Student: The target is a JAB domain-containing protein from Euryarchaeota: MIRIDNDLIDFISNAAKNTYPNEFAAFLREDKGIISEVVLSPFSIFGKNSSTISHFSLPIDHTIIGSVHSHPGRNGNPSEGDLNFFSRYGKVHIIVRYPYEQDDYFVYSRSGESLEYEIIWAL

The starting minibinder is: RRISEYELVHLAVPKEKILEVLMRIAQLPGVEAVQVNRGFVIVFIPKDDPNLDEIVRRSREIWREIVNQ

Computed backbone of the complex, before any changes:
């Protein structure tokens, strides 16, 4: 079961809305088994796709576990490019689709398999 | 680049202002990454940037302006 912090969900949704129609992208960190932090570059906010994030030189450590990016349309499925990225960069990947509400979140494994998740409110 | 090669600026930010602080600071030349934690914006600036002290100062100025609105 993938566990995601509620405050992070609120942040991602607001960031995606503020970058629309461009894609928002960031890397995910976990703390004590809960996905609760994002790391992003200026290009993540203004870039068009996940390939921009892959050129970003990360402050790398073992707590980077995956990625999140937004889709400006109603399709929450990963593209072929997304699947290629997922296979190379971490084990948990989130896609949030327009209009970026709580029902618009989709979580995928490294291989692109859909994962169940729950939202955690108390850290 | 490893985390130890960055100067990290930790800014305590109310939840409702995090996005505004992020969007302003991310546009500063020399900021390579920003991390959003619960109640914090953390700015990553390369330690070898010749303008490091100025970028740190500008980050804190922006933060103060927004938080004190």
């Amino acid at each position: 079961m993938i566990r995601i912090d509620n405050d992070l969900i609120d942040f991602i949704s607001n960031a995606a809305k503020n970058t629309y129609p461009n894609e928002f992208a960031a890397f995910l960190r976990e703390d004590k088994g809960i996905i609760s932090e994002v790391v992003l570059s200026p290009f993540s906010i203004f870039g068009k796709n996940s390939s921009t994030i892959s050129h970003f030189s990360l402050p790398i450590d073992h707590t980077i576990i995956g990625s999140v990016h937004s889709h400006p349309g109603r399709n929450g499925n990963p593209s072929e490019g997304d699947l290629n990225f997922f296979s190379r960069y971490g084990k948990v990947h989130i896609i949030v689709r327009y209009p970026y509400e709580q029902d618009d979140y989709f979580v995928y494994s490294r291989s692109g398999e859909s994962l169940e998740y729950e939202i955690i409110w108390a850290l | 680049r490893r985390i130890s090669e960055y100067e990290l600026v930790h800014l305590a930010v109310p939840k409702e202002k995090i996005l505004e602080v992020l969007m302003r600071i991310a546009q500063l030349p020399g900021v390579e990454a920003v991390q959003v934690n619960r109640g914090f914006v953390i700015v990553f600036i390369p330690k070898d940037d010749p303008n490091l002290d100025e970028i740190v100062r500008r980050s804190r100025e922006i933060w103060r302006e927004i938080v004190n609105q």

What does the site look like?

Tutor: The binder's second strand pairs with a target strand through backbone hydrogen bonds to Val38 and Leu40. Its first helix covers the target's Phe11, Pro42, Ile45 and Phe46, and the target's Asp7, Arg29, Glu37 and Asp61 add charges. All structures and binding changes here are computed predictions, not observations.

Student: If we make Val34Ala in the binder, do we lose affinity?

Tutor: Yes, predicted affinity falls. Val34, on the second strand, makes the backbone bond to the target's Leu40. Alanine may support that strand less well, but this design has no reliably modelled placement, so the cause is uncertain.

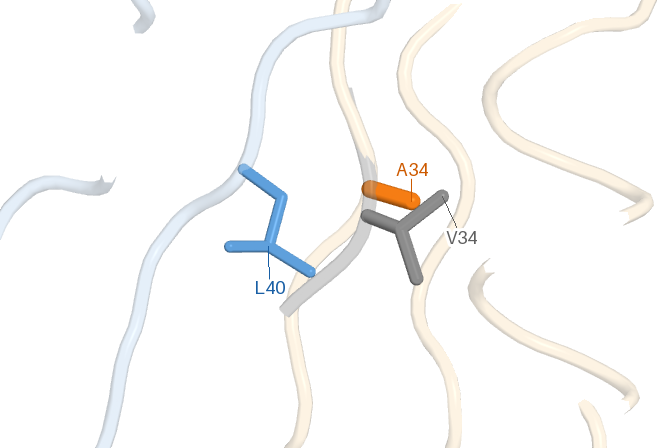
Val34Ala beside the target's Leu40, with the old side chain gray, the new one orange and the target blue. Throughout, dashed lines are the polar contacts of just the one model drawn; the description keeps to bonds found in a majority of the models.

Student: Would Ile18Thr outcompete the parent for the target?

Tutor: Plausibly not; they are predicted to be evenly matched. Ile18, in the first helix, rests against the target's Phe11. The smaller, polar threonine only grazes it, so that contact seems dispensable.

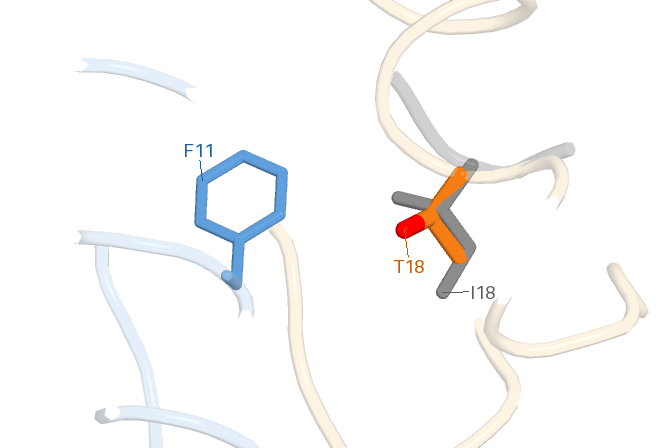
Ile18Thr beside the target's Phe11.

Student: Is Gln35Arg better, worse or a tie?

Tutor: Far better in the predictions, and it becomes the parent. On the second strand, glutamine hydrogen-bonds to the target's Arg29 and Glu37 and touches Val39. Arginine lies against Arg29 and Val39 and forms a salt bridge with Asp61, which probably outweighs having a like charge nearby. The binder's Arg1 also gains a backbone bond to the target's Ile60.

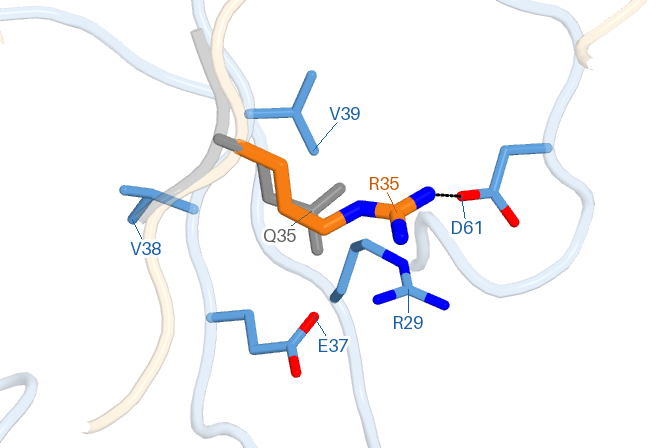
Gln35Arg among the target's Arg29, Glu37, Val39 and Asp61.

Student: Where does His10Lys belong: stronger binder, weaker binder or no change?

Tutor: No predicted change. Neither residue makes a lasting target contact from this first-strand position.

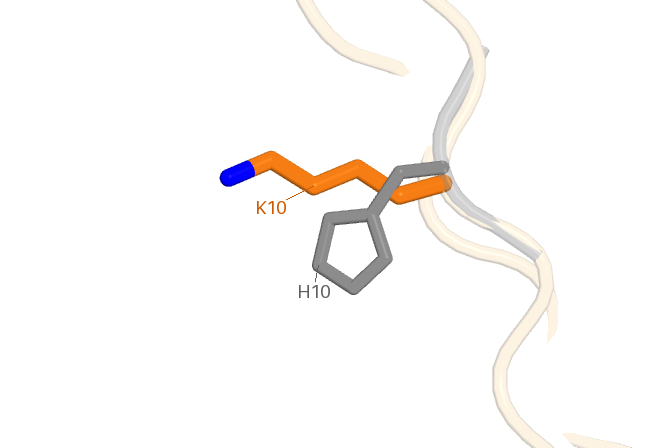
His10Lys, with no target residue near enough to draw.

Student: Does Arg35Tyr raise, lower or preserve binding?

Tutor: It preserves predicted binding, and arginine stays. Tyrosine still lies against the target's Arg29 and Val39, and replaces the salt bridge to Asp61 with a hydrogen bond. Reaching Asp61 may matter more in this parent than carrying a charge.

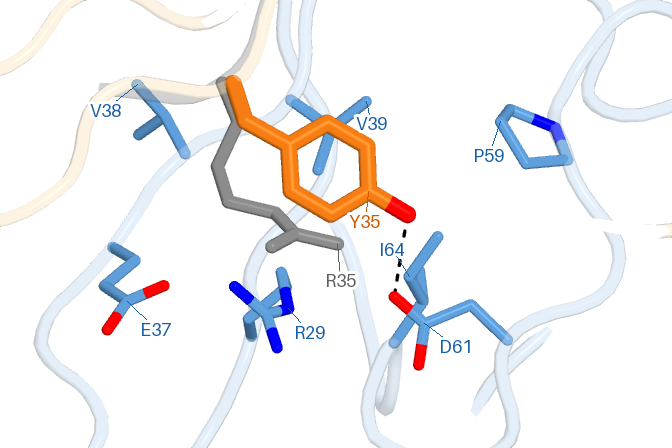
Arg35Tyr among the target's Arg29, Val39, Pro59 and Asp61.

Student: Do we lose affinity with Arg35Ile?

Tutor: Yes, modelled affinity drops. Isoleucine touches the target's Arg29, Glu37 and Val39 but has no polar tip for Asp61, and the binder's Arg1 loses its bond to the target's Ile60. Nonpolar contact apparently cannot replace those links.

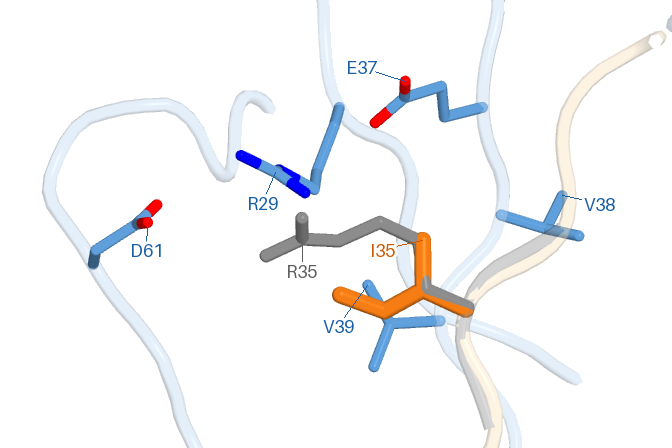
Arg35Ile among the target's Arg29, Glu37, Val39 and Asp61.

Student: Would Val36Phe outcompete the parent?

Tutor: No, it is predicted to lose by a wide margin. Val36, on the pairing strand, nestles against the target's Phe11 and Val38. Phenylalanine keeps the contact and backbone bond with Val38 but loses Phe11, and the binder's Arg38 stops leaning on the target's Asp7. The ring is probably too bulky here.

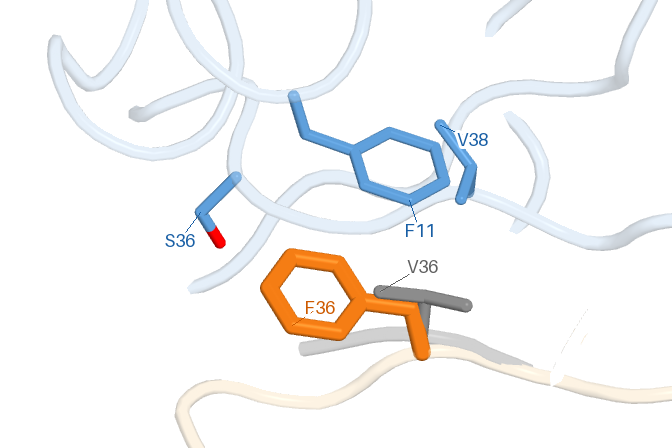
Val36Phe near the target's Phe11, Ser36 and Val38.

Student: How would you tag Arg2Tyr: better, worse or tie?

Tutor: A predicted tie. In this loop, arginine only brushes the target's Ile60. Tyrosine settles against it, with no evident benefit.

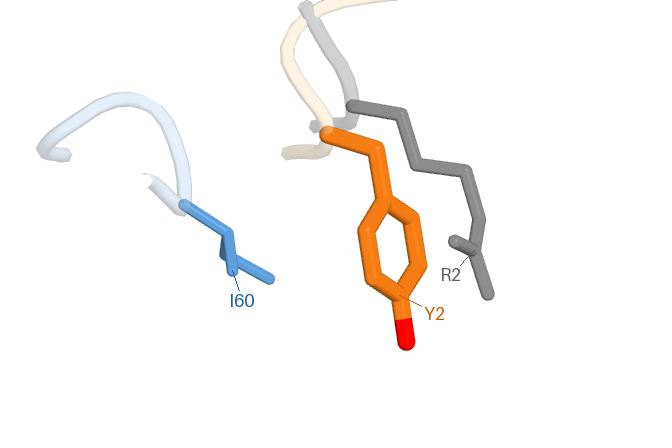
Arg2Tyr beside the target's Ile60.

Student: Does Val34Phe give a stronger binder, a weaker one or no change?

Tutor: A stronger binder, as modelled, and the new parent. Phenylalanine keeps valine's backbone bond to the target's Leu40 and adds contact with Leu40 and Pro42. Covering that nonpolar patch plausibly explains the gain, though the binder's helix contacts also shift: Met23 gains the target's Asn18, while Leu19 loses Phe11 and Leu22 loses Leu40.

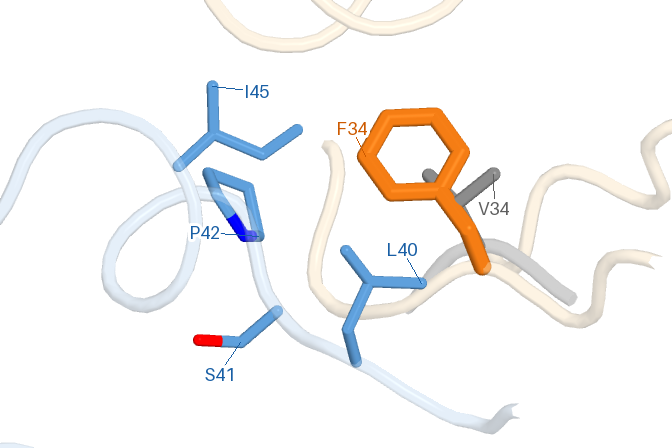
Val34Phe near the target's Leu40, Ser41, Pro42 and Ile45.

Student: Is binding raised, lowered or preserved by Asn37Gly?

Tutor: Raised, by prediction, so this edit is carried forward too. On the second strand, asparagine hydrogen-bonds to the target's Glu37, whereas glycine hardly reaches Ser36 or Glu37. The binder's Phe40 now meets Glu37, its Arg38 meets the target's Leu123, and its Arg35 moves its salt bridge from Asp61 to Glu37. Removing a side chain may give those neighbours room.

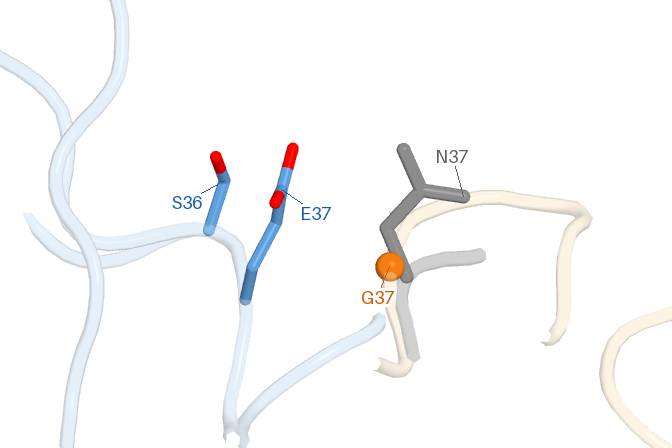
Asn37Gly beside the target's Ser36 and Glu37.

Student: If we now make Arg35Gln, do we lose affinity?

Tutor: No, computed affinity is kept. Glutamine still touches the target's Val39 and replaces the Glu37 salt bridge with a hydrogen bond. Arginine no longer bridges to Asp61 in this parent, which may be why its earlier advantage disappears.

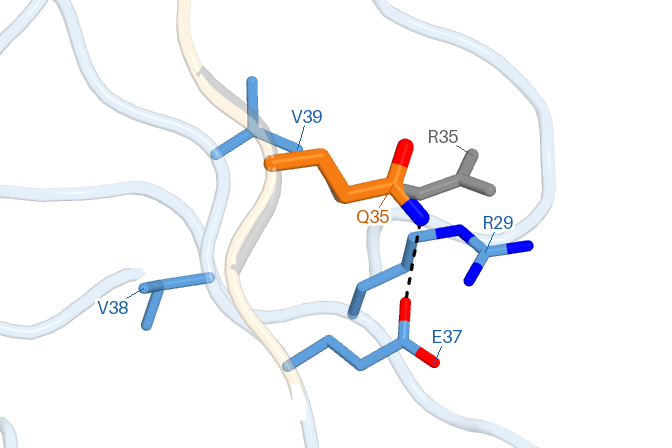
Arg35Gln among the target's Arg29, Glu37, Val38 and Val39.

Student: Would Tyr6Leu beat the parent to the target?

Tutor: Plausibly not; the predictions put them level. Both residues rest on the target's Pro59 from the first strand, so an aromatic ring seems unnecessary.

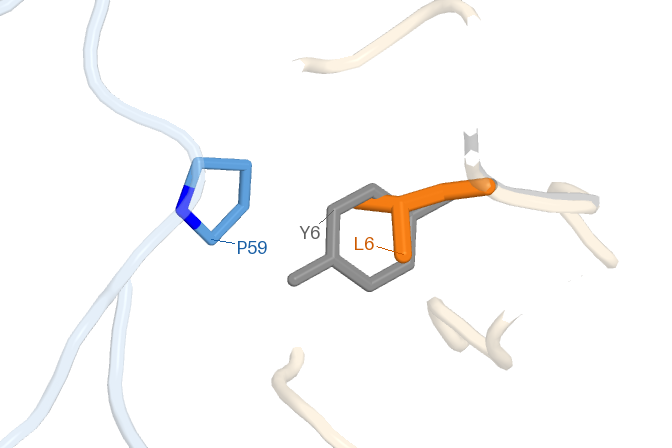
Tyr6Leu beside the target's Pro59.

Student: Better, worse or tie for Leu22Val?

Tutor: A tie, as computed. Leucine reaches from the first helix to the target's Phe11 and Ile45, and the shorter valine keeps only Ile45. The binder's Leu19 picks up Phe11, perhaps compensating, although other nearby contacts are lost.

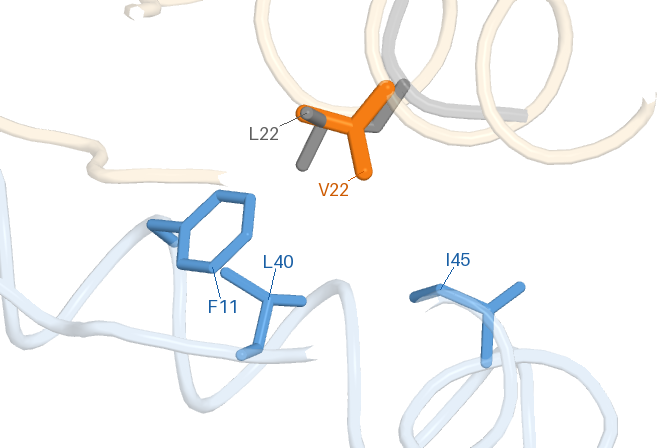
Leu22Val near the target's Phe11, Leu40 and Ile45.

Student: Which bin takes Arg35Ala: stronger, weaker or no change?

Tutor: No change is predicted. Alanine gives up the salt bridge to the target's Glu37 and only skims Arg29 and Val39. As with glutamine, this suggests that arginine contributes little in this parent.

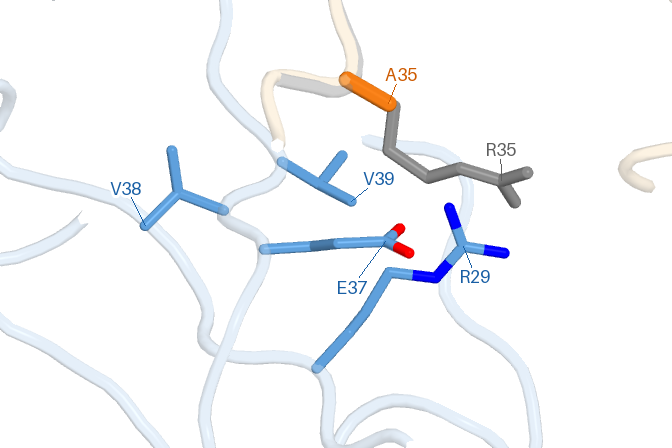
Arg35Ala among the target's Arg29, Glu37, Val38 and Val39.

Student: Does Lys15Arg raise, lower or preserve binding?

Tutor: It is expected to preserve it. Lysine, in the first helix, already forms a salt bridge with the target's Asp7. Arginine bridges to both Asp7 and Asp10, but the extra pairing may add little because water competes for such charges.

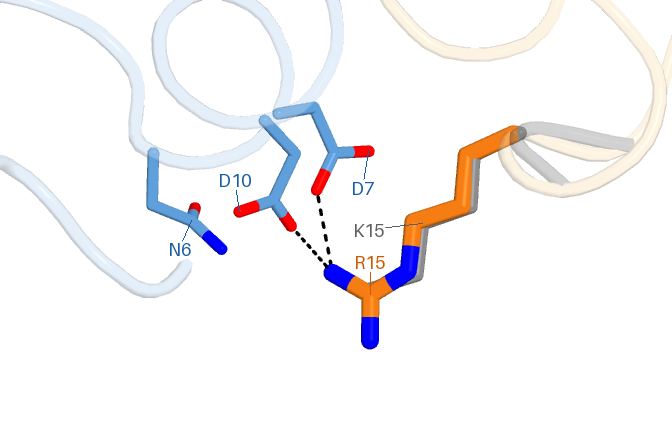
Lys15Arg near the target's Asn6, Asp7 and Asp10.

Student: If we make Gly37Tyr, do we lose affinity?

Tutor: Yes, predicted affinity falls sharply. Tyrosine presses on the target's Glu37, which glycine scarcely meets. The binder's Phe34 gains the target's Ile45, but Val36 loses Phe11 and Arg38 loses its salt bridge to Asp7. Bulk here probably unseats the neighbours, consistent with glycine also beating asparagine.

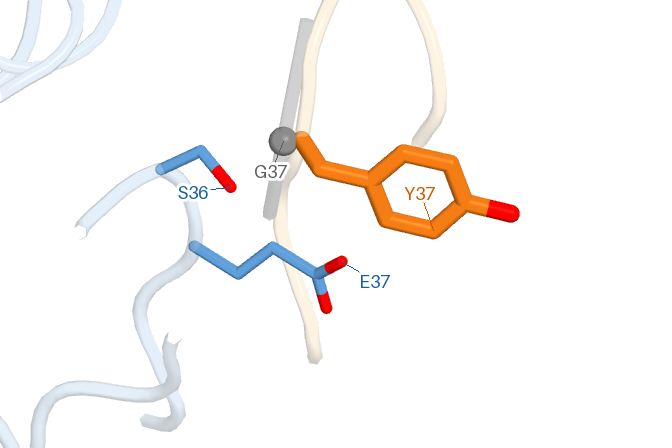
Gly37Tyr beside the target's Ser36 and Glu37.

Student: Which design is best overall?

Tutor: Val34Phe/Gln35Arg/Asn37Gly, which has a confidently modelled interface and is predicted to bind far better than the start: RRISEYELVHLAVPKEKILEVLMRIAQLPGVEAFRVGRGFVIVFIPKDDPNLDEIVRRSREIWREIVNQ

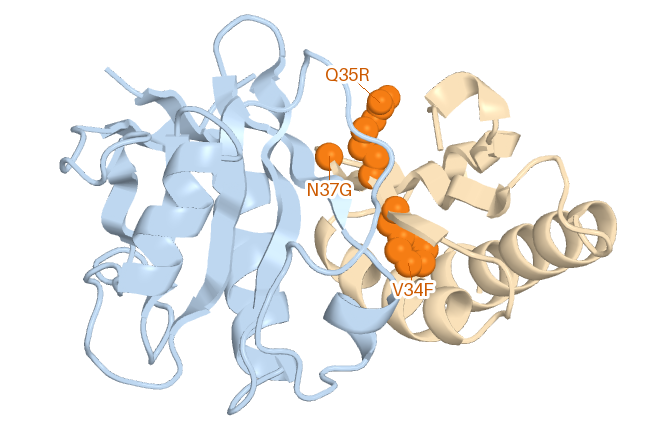
The final complex, with the target pale blue, the binder pale orange and the side chains that differ from the start as orange spheres.

Student: What does this target want from a binder?

Tutor: The predictions favor a strand paired with the target's Val38 and Leu40, with side chains sized to fit. That means phenylalanine at binder position 34 to cover Leu40 and Pro42, a compact valine at 36 against Phe11, and glycine at 37. At 35, a long side chain that bonds to the target's Asp61 is favored in the earlier parent, but with Phe34 and Gly37 present, glutamine or alanine does as well as arginine.

Around that strand, the favored design keeps nonpolar residues against the target's Phe11, Ile45 and Pro59, and positive charges near Asp7, though the helix and first-strand edits make little difference. The predictions argue against alanine at 34, isoleucine at 35 where it costs the Asp61 link and, above all, bulky rings at 36 or 37.